# Reshaping an antibody against ribosomal protein uS8

The target is bacterial small ribosomal subunit protein uS8: MVTHSDPISDLLIRIKNAGNRSHSSTRIPHFNFGEDILKVLASEGWINGYETIGEKHPGKFLVVSLKYTISDSGDRIPLIQNLKRVSKPSRRVYLKRDEVKRVINGLGTGLISTSQGLLPDREAKKKGLGGEYVAVII

The starting binder is an antibody Fv: VH: EVQLVESGGGLVQPGGSLRLSCAASGFSILLDEIHWVRQAPGKGLEWVASILNVIGLTSYADSVKGRFTISADTSKNTAYLQMNSLRAEDTAVYYCARDGDSILPIDYFEYWGQGTLVTVSS VL: DIQMTQSPSSLSASVGDRVTITCRASQSIGDDLAWYQQKPGKAPKLLIYSASTLQSGVPSRFSGSRSGTDFTLTISSLQPEDFATYYCQQYDYPPATFGQGTKVEIK

Co-folded model of the target and the binder:
């Protein structure tokens, strides 16, 4: 069984909003799947990293270090330009192994919950795994 | 400003085919799910099909499955509804629509086009 | 599919009246219900989402509420521009389904 909750959407919204405001970091209430998401974002180069602060709820947080680039016009732009939650509890989205495609020829990342855990589309495709399509990052 | 403009409606015989277009502006159809919703004359609304182009995800109402195909061309920022094997009960105004939130998968529709009429009659 | 049953199918009212339209879901849908207004020859216009949240730009005389699987759209003081057909829509479980509509006519 693959499960996820409203904290996933909250995580995505907080990252998007922090990037739009050019914050260096943002913090998110800790949850295990949230940490899995951040590990994939870090390994795919979308964020500088994350760290956990606090020992127990409600004071336990994930602190996300956001990444920026410089546009052709010289503006500071968040590396994560867009995020979309795909699967939700009331409307789950599953893809078979042969339905997993690279997002924008590898310029984006799909987050897929597989039998081997949460993977980026790149790894899920390489390993021949399908699963629940959690979100897409661009 | 978000705008959706449908085109391609008209009169067609039963068993015929028609292709509808939904030209989008003010947003990219790559990330935002585009829906087709139809309304038979004097009747209520029926969801028909949807596409999330970035991952190639399409969905169809049972009433049109196998006969209609939704697609999108990102370079033209346009979605399409190919309607084959048309029946009299497919007669309706066809709207394209988009939800209001680009991050969350929300299936209520904030943005609607003006609609295009499809009449299936011999 | 989740059936949405609206009542009444039509009603007549005068400017200034309090108008109440109900929508019942065939199963629990939580707060995943939207209300639309549609005038002749026009596309539907979103009024309310999440059962009770007003869409931006919608007058405060419109309100929505939920009791179990029963949903209510209320217009506290009917205005001339409110004569239209109203639809509810659930978005809890695919496919999205709509009520059959309620036509609000001038008395």
């Amino acid at each position: 069984m693959v499960t996820h909750s409203d904290p996933i959407s909250d995580l995505l919204i907080r990252i998007k909003n922090a990037g739009n405001r050019s914050h260096s970091s943002t913090r998110i209430p800790h949850f295990n799947f949230g940490e899995d998401i951040l590990k994939v974002l870090a390994s795919e180069g979308w964020i500088n990293g994350y760290e956990t602060i606090g020992e127990k709820h409600p004071g336990k947080f994930l602190v996300v270090s956001l990444k920026y680039t410089i546009s052709d016009s010289g503006d500071r732009i968040p590396l994560i330009q867009n995020l979309k939650r795909v699967s939700k509890p009331s409307r789950r989205v599953y893809l078979k192994r042969d339905e997993v495609k690279r997002v924008i020829n590898g310029l984006g990342t799909g987050l897929i919950s597989t039998s081997q855990g949460l993977l980026p589309d790149r790894e899920a495709k390489k390993k021949g795994l399908g699963g629940e399509y959690v979100a897409v990052i661009i | 400003e978000v705008q959706l403009v449908e085109s391609g409606g008209g009169l067609v015989q039963p068993g015929g085919s028609l292709r509808l277009s939904c030209a989008a502006s003010g947003f990219s159809i790559l990330l935002d799910e585009i829906h087709w919703v139809r309304q038979a004359p004097g009747k209520g609304l029926e969801w028909v099909a949807s596409i999330l182009n970035v991952i190639g995800l399409t969905s169809y109402a049972d009433s049109v499955k196998g006969r209609f195909t939704i697609s999108a061309d990102t370079s033209k920022n346009t979605a399409y509804l190919q309607m084959n094997s048309l029946r009299a009960e497919d007669t309706a105004v066809y709207y394209c629509a988009r939800d209001g939130d680009s991050i969350l998968p929300i299936d209520y529709f904030e943005y609607w086009g003006q609609g295009t009429l499809v009449t299936v009659s011999s | 599919d989740i059936q949405m049953t609206q009542s009444p199918s039509s009603l007549s009212a005068s400017v200034g009246d309090r108008v109440t339209i109900t929508c019942r879901a065939s199963q629990s849908i939580g707060d995943d219900l939207a209300w639309y207004q549609q005038k002749p020859g026009k596309a539907p216009k979103l009024l309310i989402y999440s059962a009770s949240t007003l869409q931006s730009g919608v007058p405060s005389r419109f309100s929505g509420s939920r009791s179990g699987t029963d949903f209510t759209l209320t217009i506290s003081s009917l205005q001339p521009e409110d004569f239209a057909t109203y639809y509810c829509q659930q978005y809890d479980y695919p496919p999205a389904t709509f009520g059959q509509g309620t036509k609000v006519e001038i008395k």

Numbering runs sequentially along each chain, without an antibody numbering scheme. The target site combines a helix bearing L12, I13 and K16, strands bearing K84, R85, V136 and I138, and loops bearing V86, K88, R91 and I104. Hydrophobic patches thus lie among positive charges.

All structures and binding outcomes here are computed, not measured. Each mutant is built from, and compared with, the best design so far, called the working design.

## Heavy-chain L31M

Problem: In CDR-H1, L31 rests against target N82 and I138. Is L31M predicted to bind more strongly, more weakly or just as before?

Solution: More strongly, by prediction, and it becomes the working design. Methionine keeps those contacts and adds target L83, K84 and V136. Its longer, unbranched side chain probably reaches farther across the strands.

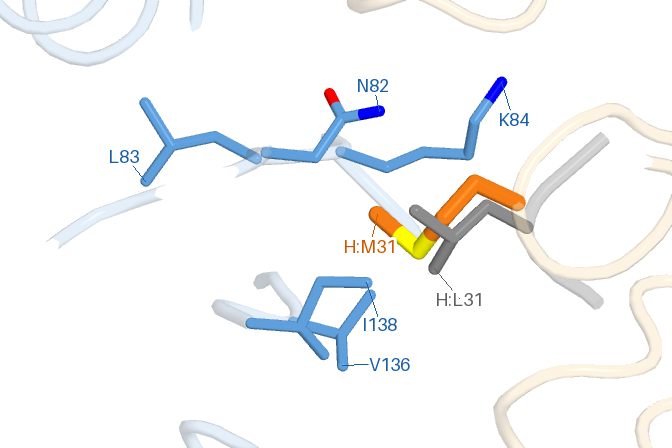
Heavy-chain L31M near target N82, K84, V136 and I138, with the old side chain gray, the new one orange and target residues blue. The close-ups each come from a single predicted structure, whose polar contacts are dashed; some don't hold up in repeat predictions, and the text doesn't count them.

## Heavy-chain I103P

Problem: In CDR-H3, I103 contacts target I13 and K16 and forms a backbone hydrogen bond with R85. Should we expect I103P to improve the binder?

Solution: No, expect a decline, so isoleucine stays. Proline keeps the bond and trades target K16 for L12 and L83, while heavy-chain D99 gains a salt bridge to target K84. These contacts do not explain the decline.

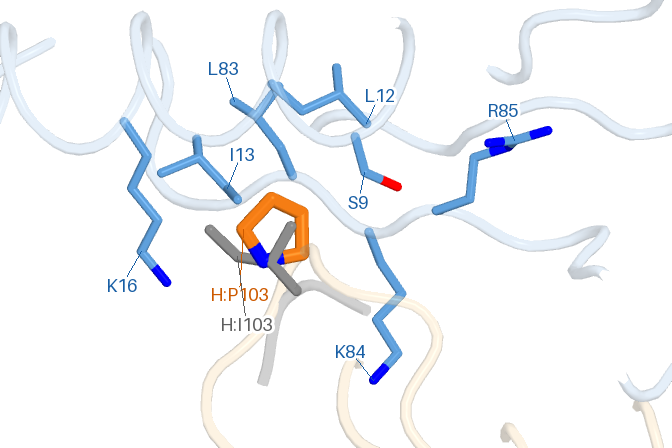
Heavy-chain I103P near target L12, I13, K16, L83 and R85.

## Heavy-chain P105I + light-chain Y93L

Problem: In CDR-H3, P105 lies against target R85 and K88, with a backbone hydrogen bond to K88. In CDR-L3, Y93 grazes target S90. What happens to binding with both replacements?

Solution: Predicted binding deteriorates sharply, and neither is kept. Heavy-chain I105 retains the bond but loses the packing, light-chain L93 still grazes target S90, and heavy-chain L52 loses target K84. Lost packing may be responsible, though neither replacement is isolated.

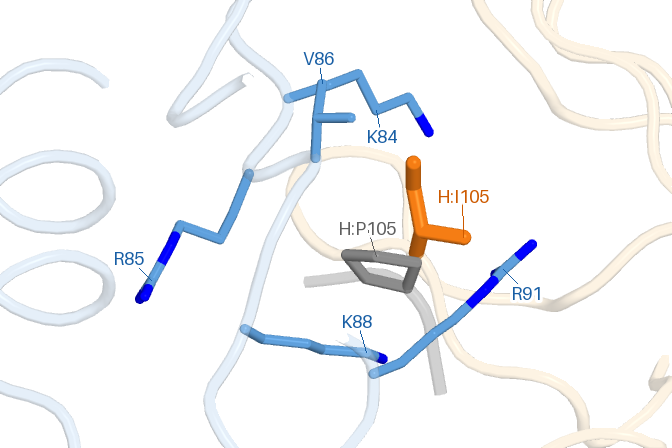
Heavy-chain P105I near target K84, R85 and K88.

## Heavy-chain V54T

Problem: In CDR-H2, V54 nestles against target I104 and V136. Does V54T gain or lose affinity?

Solution: It loses a great deal of predicted affinity, so valine stays. Threonine holds target V136 but not I104. The side chains are similar in shape, so the likely cost is a hydroxyl replacing a methyl in a hydrophobic patch.

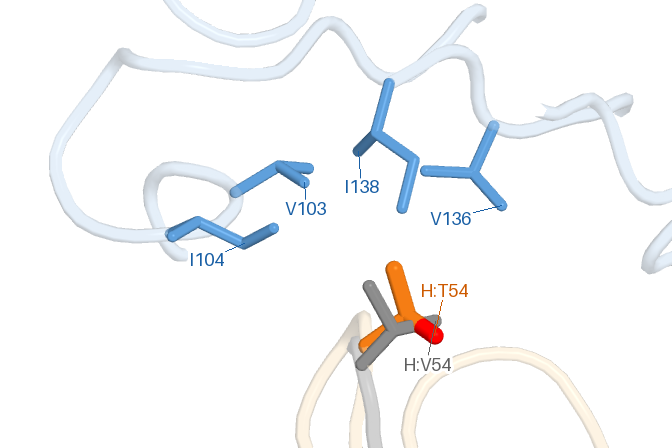
Heavy-chain V54T near target I104 and V136.

## Heavy-chain L52F + P105I + light-chain S50A

Problem: In CDR-H2, L52 contacts target K84, while heavy-chain P105 meets target R85 and K88. In CDR-L2, S50 has no lasting contact. Is this mutant better, worse or equivalent?

Solution: It is predicted to bind far worse and is dropped. Phenylalanine adds target V136, but isoleucine again loses proline's packing. Elsewhere, heavy-chain L30 and D101 gain contacts, while heavy-chain I55 loses target V136. The recurrence of P105I makes it a suspect, without proving it the cause.

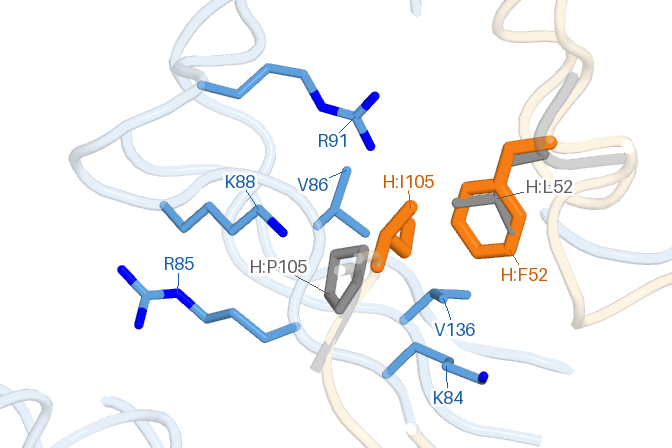
Heavy-chain L52F + P105I near target K84, R85, K88 and V136.

## Heavy-chain L30H + M31Y + D107Q

Problem: In CDR-H1, L30 brushes target I104 and I138, and M31 spans the target strands. In CDR-H3, D107 forms a salt bridge with target R91. Which bin fits this mutant: stronger, weaker or unchanged?

Solution: Much weaker, by prediction, so the working design stands. No reliable bound arrangement emerges, leaving the new contacts unknown. Crowding by tyrosine and loss of the charge pair are only possibilities.

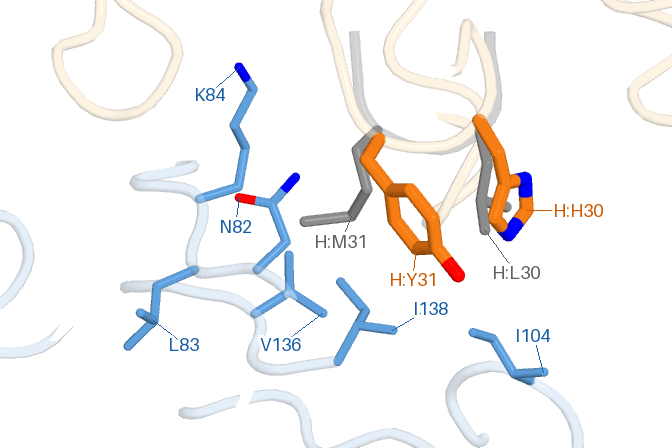
Heavy-chain L30H + M31Y near target N82, K84, I104 and I138.

## Heavy-chain D32E + P105R

Problem: In CDR-H1, D32 scarcely reaches target K84, while heavy-chain P105 sits against target R85 and K88. If we introduce both replacements, should the binder improve?

Solution: Yes, improvement is expected, and both carry forward. Glutamate forms a salt bridge with target K84, probably through its extra reach. Arginine contacts target K84 and V86, hydrogen-bonds to the V86 backbone and preserves the K88 bond, though it approaches positively charged R91. Heavy-chain L104 gains a backbone bond to target K88, while heavy-chain M31 loses target V136. The new polar contacts plausibly outweigh the costs, but the credit cannot be divided.

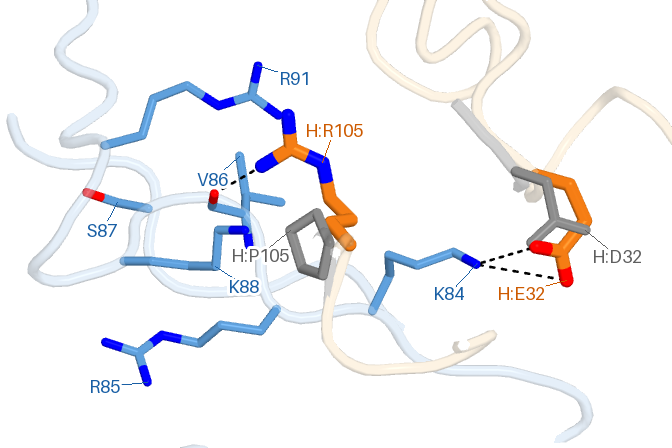
Heavy-chain D32E + P105R near target K84, V86, K88 and R91.

## Light-chain Y93V

Problem: Light-chain Y93 only skims target S90. What happens to binding with valine there?

Solution: Predicted binding stays about level, and tyrosine remains. Valine makes no persistent contact, suggesting that the ring contributes little in this design.

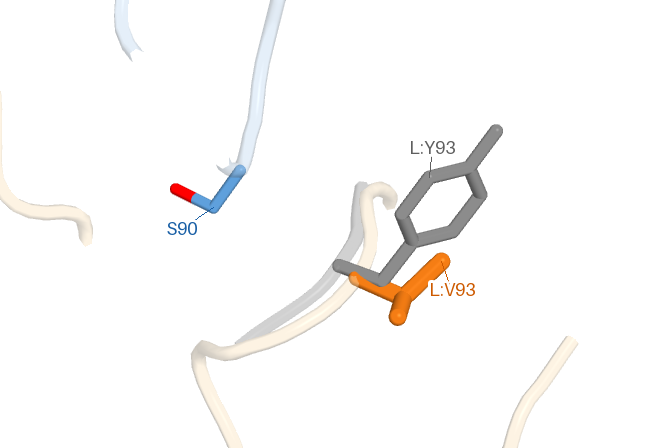
Light-chain Y93V near target S90.

## Heavy-chain N53P + G100A + I103P + I106N

Problem: N53 in CDR-H2 and G100 in CDR-H3 have no stable target partners. Heavy-chain I103 meets target I13, K16 and R85, and heavy-chain I106 grazes target K88. Does this mutant gain or lose affinity?

Solution: It gains predicted affinity and becomes the working design. Heavy-chain P103 keeps isoleucine's contacts and adds target L12, while heavy-chain D101 gains a salt bridge to target K16. Heavy-chain A100 brushes target K84, and heavy-chain P53 and N106 have no lasting partners. Heavy-chain M31 regains target V136, though it and heavy-chain L104 lose backbone bonds. Since I103P alone fares worse, its companions may alter how the loops sit.

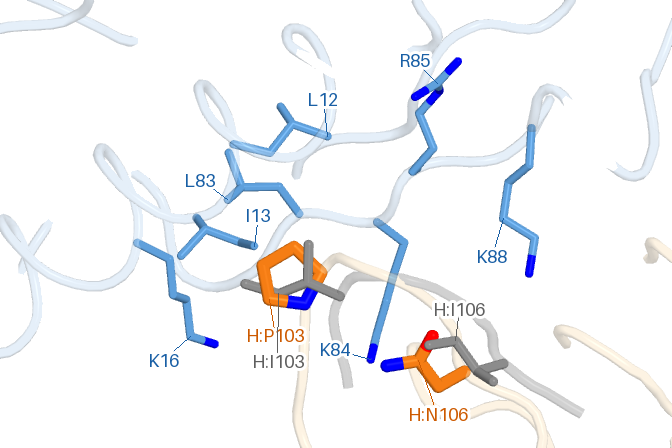
Heavy-chain I103P + I106N near target L12, I13, K16, R85 and K88.

## Heavy-chain M31L + E32D + P103I + L104G

Problem: Heavy-chain M31 covers the strands, and its neighbor E32 pairs with target K84. Heavy-chain P103 and L104 lie along the helix, the leucine against target S9 and I13. Evaluate the mutant: better, worse or equivalent?

Solution: A far worse binder is predicted, and nothing carries forward. Heavy-chain L31 keeps only target N82 and I138. Aspartate loses the salt bridge, isoleucine loses the backbone bond to target R85, and glycine leaves the helix. Together these losses probably outweigh gains at heavy-chain L30 and E33.

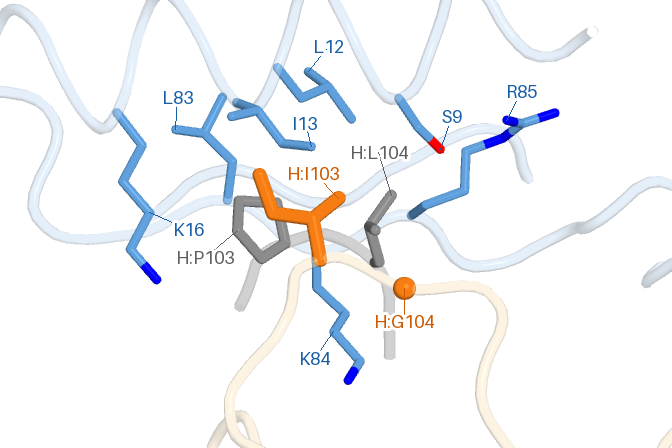
Heavy-chain P103I + L104G near target S9, L12, I13 and R85.

## Heavy-chain E32Q + L52F + light-chain Q55A

Problem: Heavy-chain E32 forms a salt bridge with target K84. Heavy-chain L52 and light-chain Q55, in CDR-L2, currently lack consistent contacts. Would you sort this mutant as stronger, weaker or unchanged?

Solution: Stronger binding is predicted, and all three replacements are kept. Glutamine only brushes target N82 and K84, but phenylalanine settles against K84 and V136. Heavy-chain L30, M31 and D101 gain contacts with target I104, K84 and N82, respectively, while heavy-chain S102 loses a backbone bond. The ring may fill space that leucine leaves open, although its earlier appearance in a poor mutant argues against assuming that it suffices.

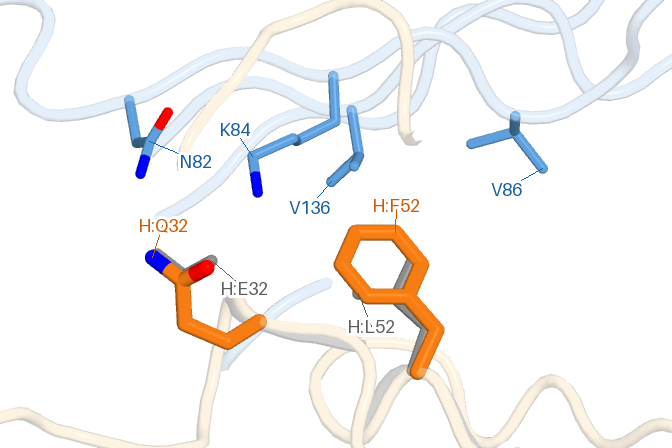
Heavy-chain E32Q + L52F near target N82, K84 and V136.

## Heavy-chain M31L + D101S

Problem: Heavy-chain M31 spans the strands and makes a backbone bond to target K84. In CDR-H3, D101 hydrogen-bonds to target N82 and pairs with the charge of K84. Should these replacements improve the binder?

Solution: No, expect a steep decline, so both are discarded. Leucine retains only target I138, and serine merely grazes K16 and K84. New bonds from heavy-chain Q32, D99 and A100 to target K84 apparently cannot compensate. The result agrees with the isolated benefit of methionine, but leaves serine's share uncertain.

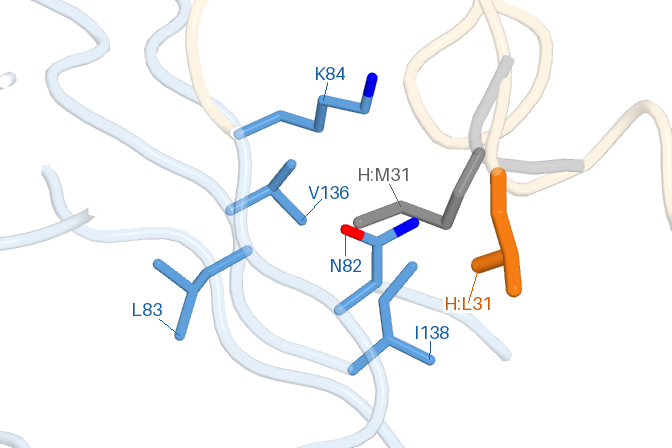
Heavy-chain M31L near target N82, K84, V136 and I138.

## Heavy-chain F52L + I55R

Problem: In CDR-H2, F52 contacts target K84 and V136, while I55 lies against target V86, Y133 and V136. What happens to binding when both change?

Solution: Predicted binding deteriorates greatly, and the working design stands. The mutant cannot be placed on the target with confidence. A charge entering a hydrophobic patch is a plausible cause, as is loss of the ring.

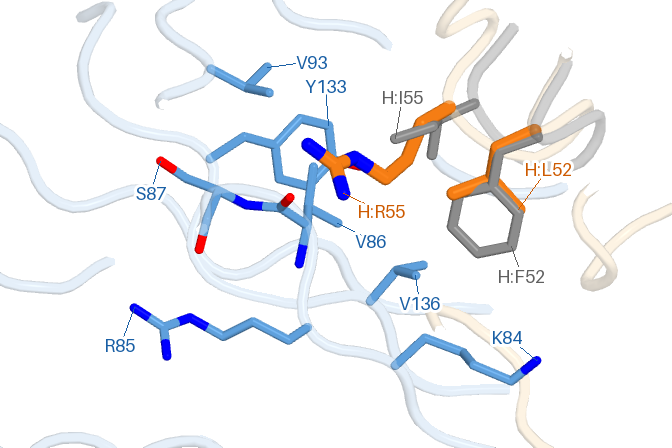
Heavy-chain F52L + I55R, overlaid on the earlier design's pose, near target K84, V86, Y133 and V136.

## Heavy-chain L57F + A100Q + P103Y + R105Y

Problem: In CDR-H2, L57 contacts target V93. In CDR-H3, A100 skims target K84, P103 meets the helix, and R105 hydrogen-bonds with target R85, V86 and K88. Is affinity gained or lost?

Solution: Predicted affinity falls sharply, and the mutant is dropped. Its bound position is too uncertain for contacts to explain the result. Bulky rings may crowd the site, and tyrosine probably cannot reproduce arginine's hydrogen bonds.

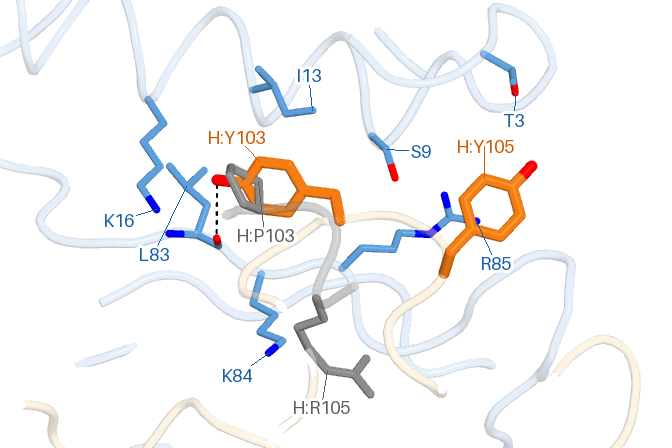
Heavy-chain P103Y + R105Y near target I13, K16, K84 and R85.

## The resulting design

The best design carries heavy-chain L31M + D32Q + L52F + N53P + G100A + I103P + P105R + I106N and light-chain Q55A. It is predicted to bind far better than the start, with a confidently modelled interface.

Its sequence is: VH: EVQLVESGGGLVQPGGSLRLSCAASGFSILMQEIHWVRQAPGKGLEWVASIFPVIGLTSYADSVKGRFTISADTSKNTAYLQMNSLRAEDTAVYYCARDADSPLRNDYFEYWGQGTLVTVSS VL: DIQMTQSPSSLSASVGDRVTITCRASQSIGDDLAWYQQKPGKAPKLLIYSASTLASGVPSRFSGSRSGTDFTLTISSLQPEDFATYYCQQYDYPPATFGQGTKVEIK

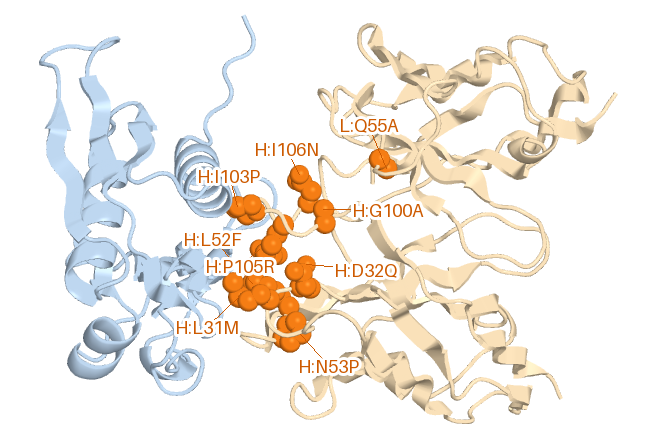
The final complex, with the target pale blue, the binder pale orange and side chains that differ from the start as orange spheres.

## What this target wants

The predictions favor hydrophobic coverage of the target's strands and adjoining loops. Single replacements support flexible methionine at heavy-chain 31 and nonpolar valine at heavy-chain 54. Combined replacements suggest keeping heavy-chain F52 and I55 around target V136.

In CDR-H3, the favored arrangement has acidic D101 beside target K84, nonpolar P103 and L104 against the helix, and R105 donating hydrogen bonds to the target backbone. That support comes from combinations, and proline at 103 is favored only alongside other replacements.

The predictions argue against polar side chains in the hydrophobic patch and, less directly, against isoleucine at heavy-chain 105, glycine at heavy-chain 104 and several bulky additions at once.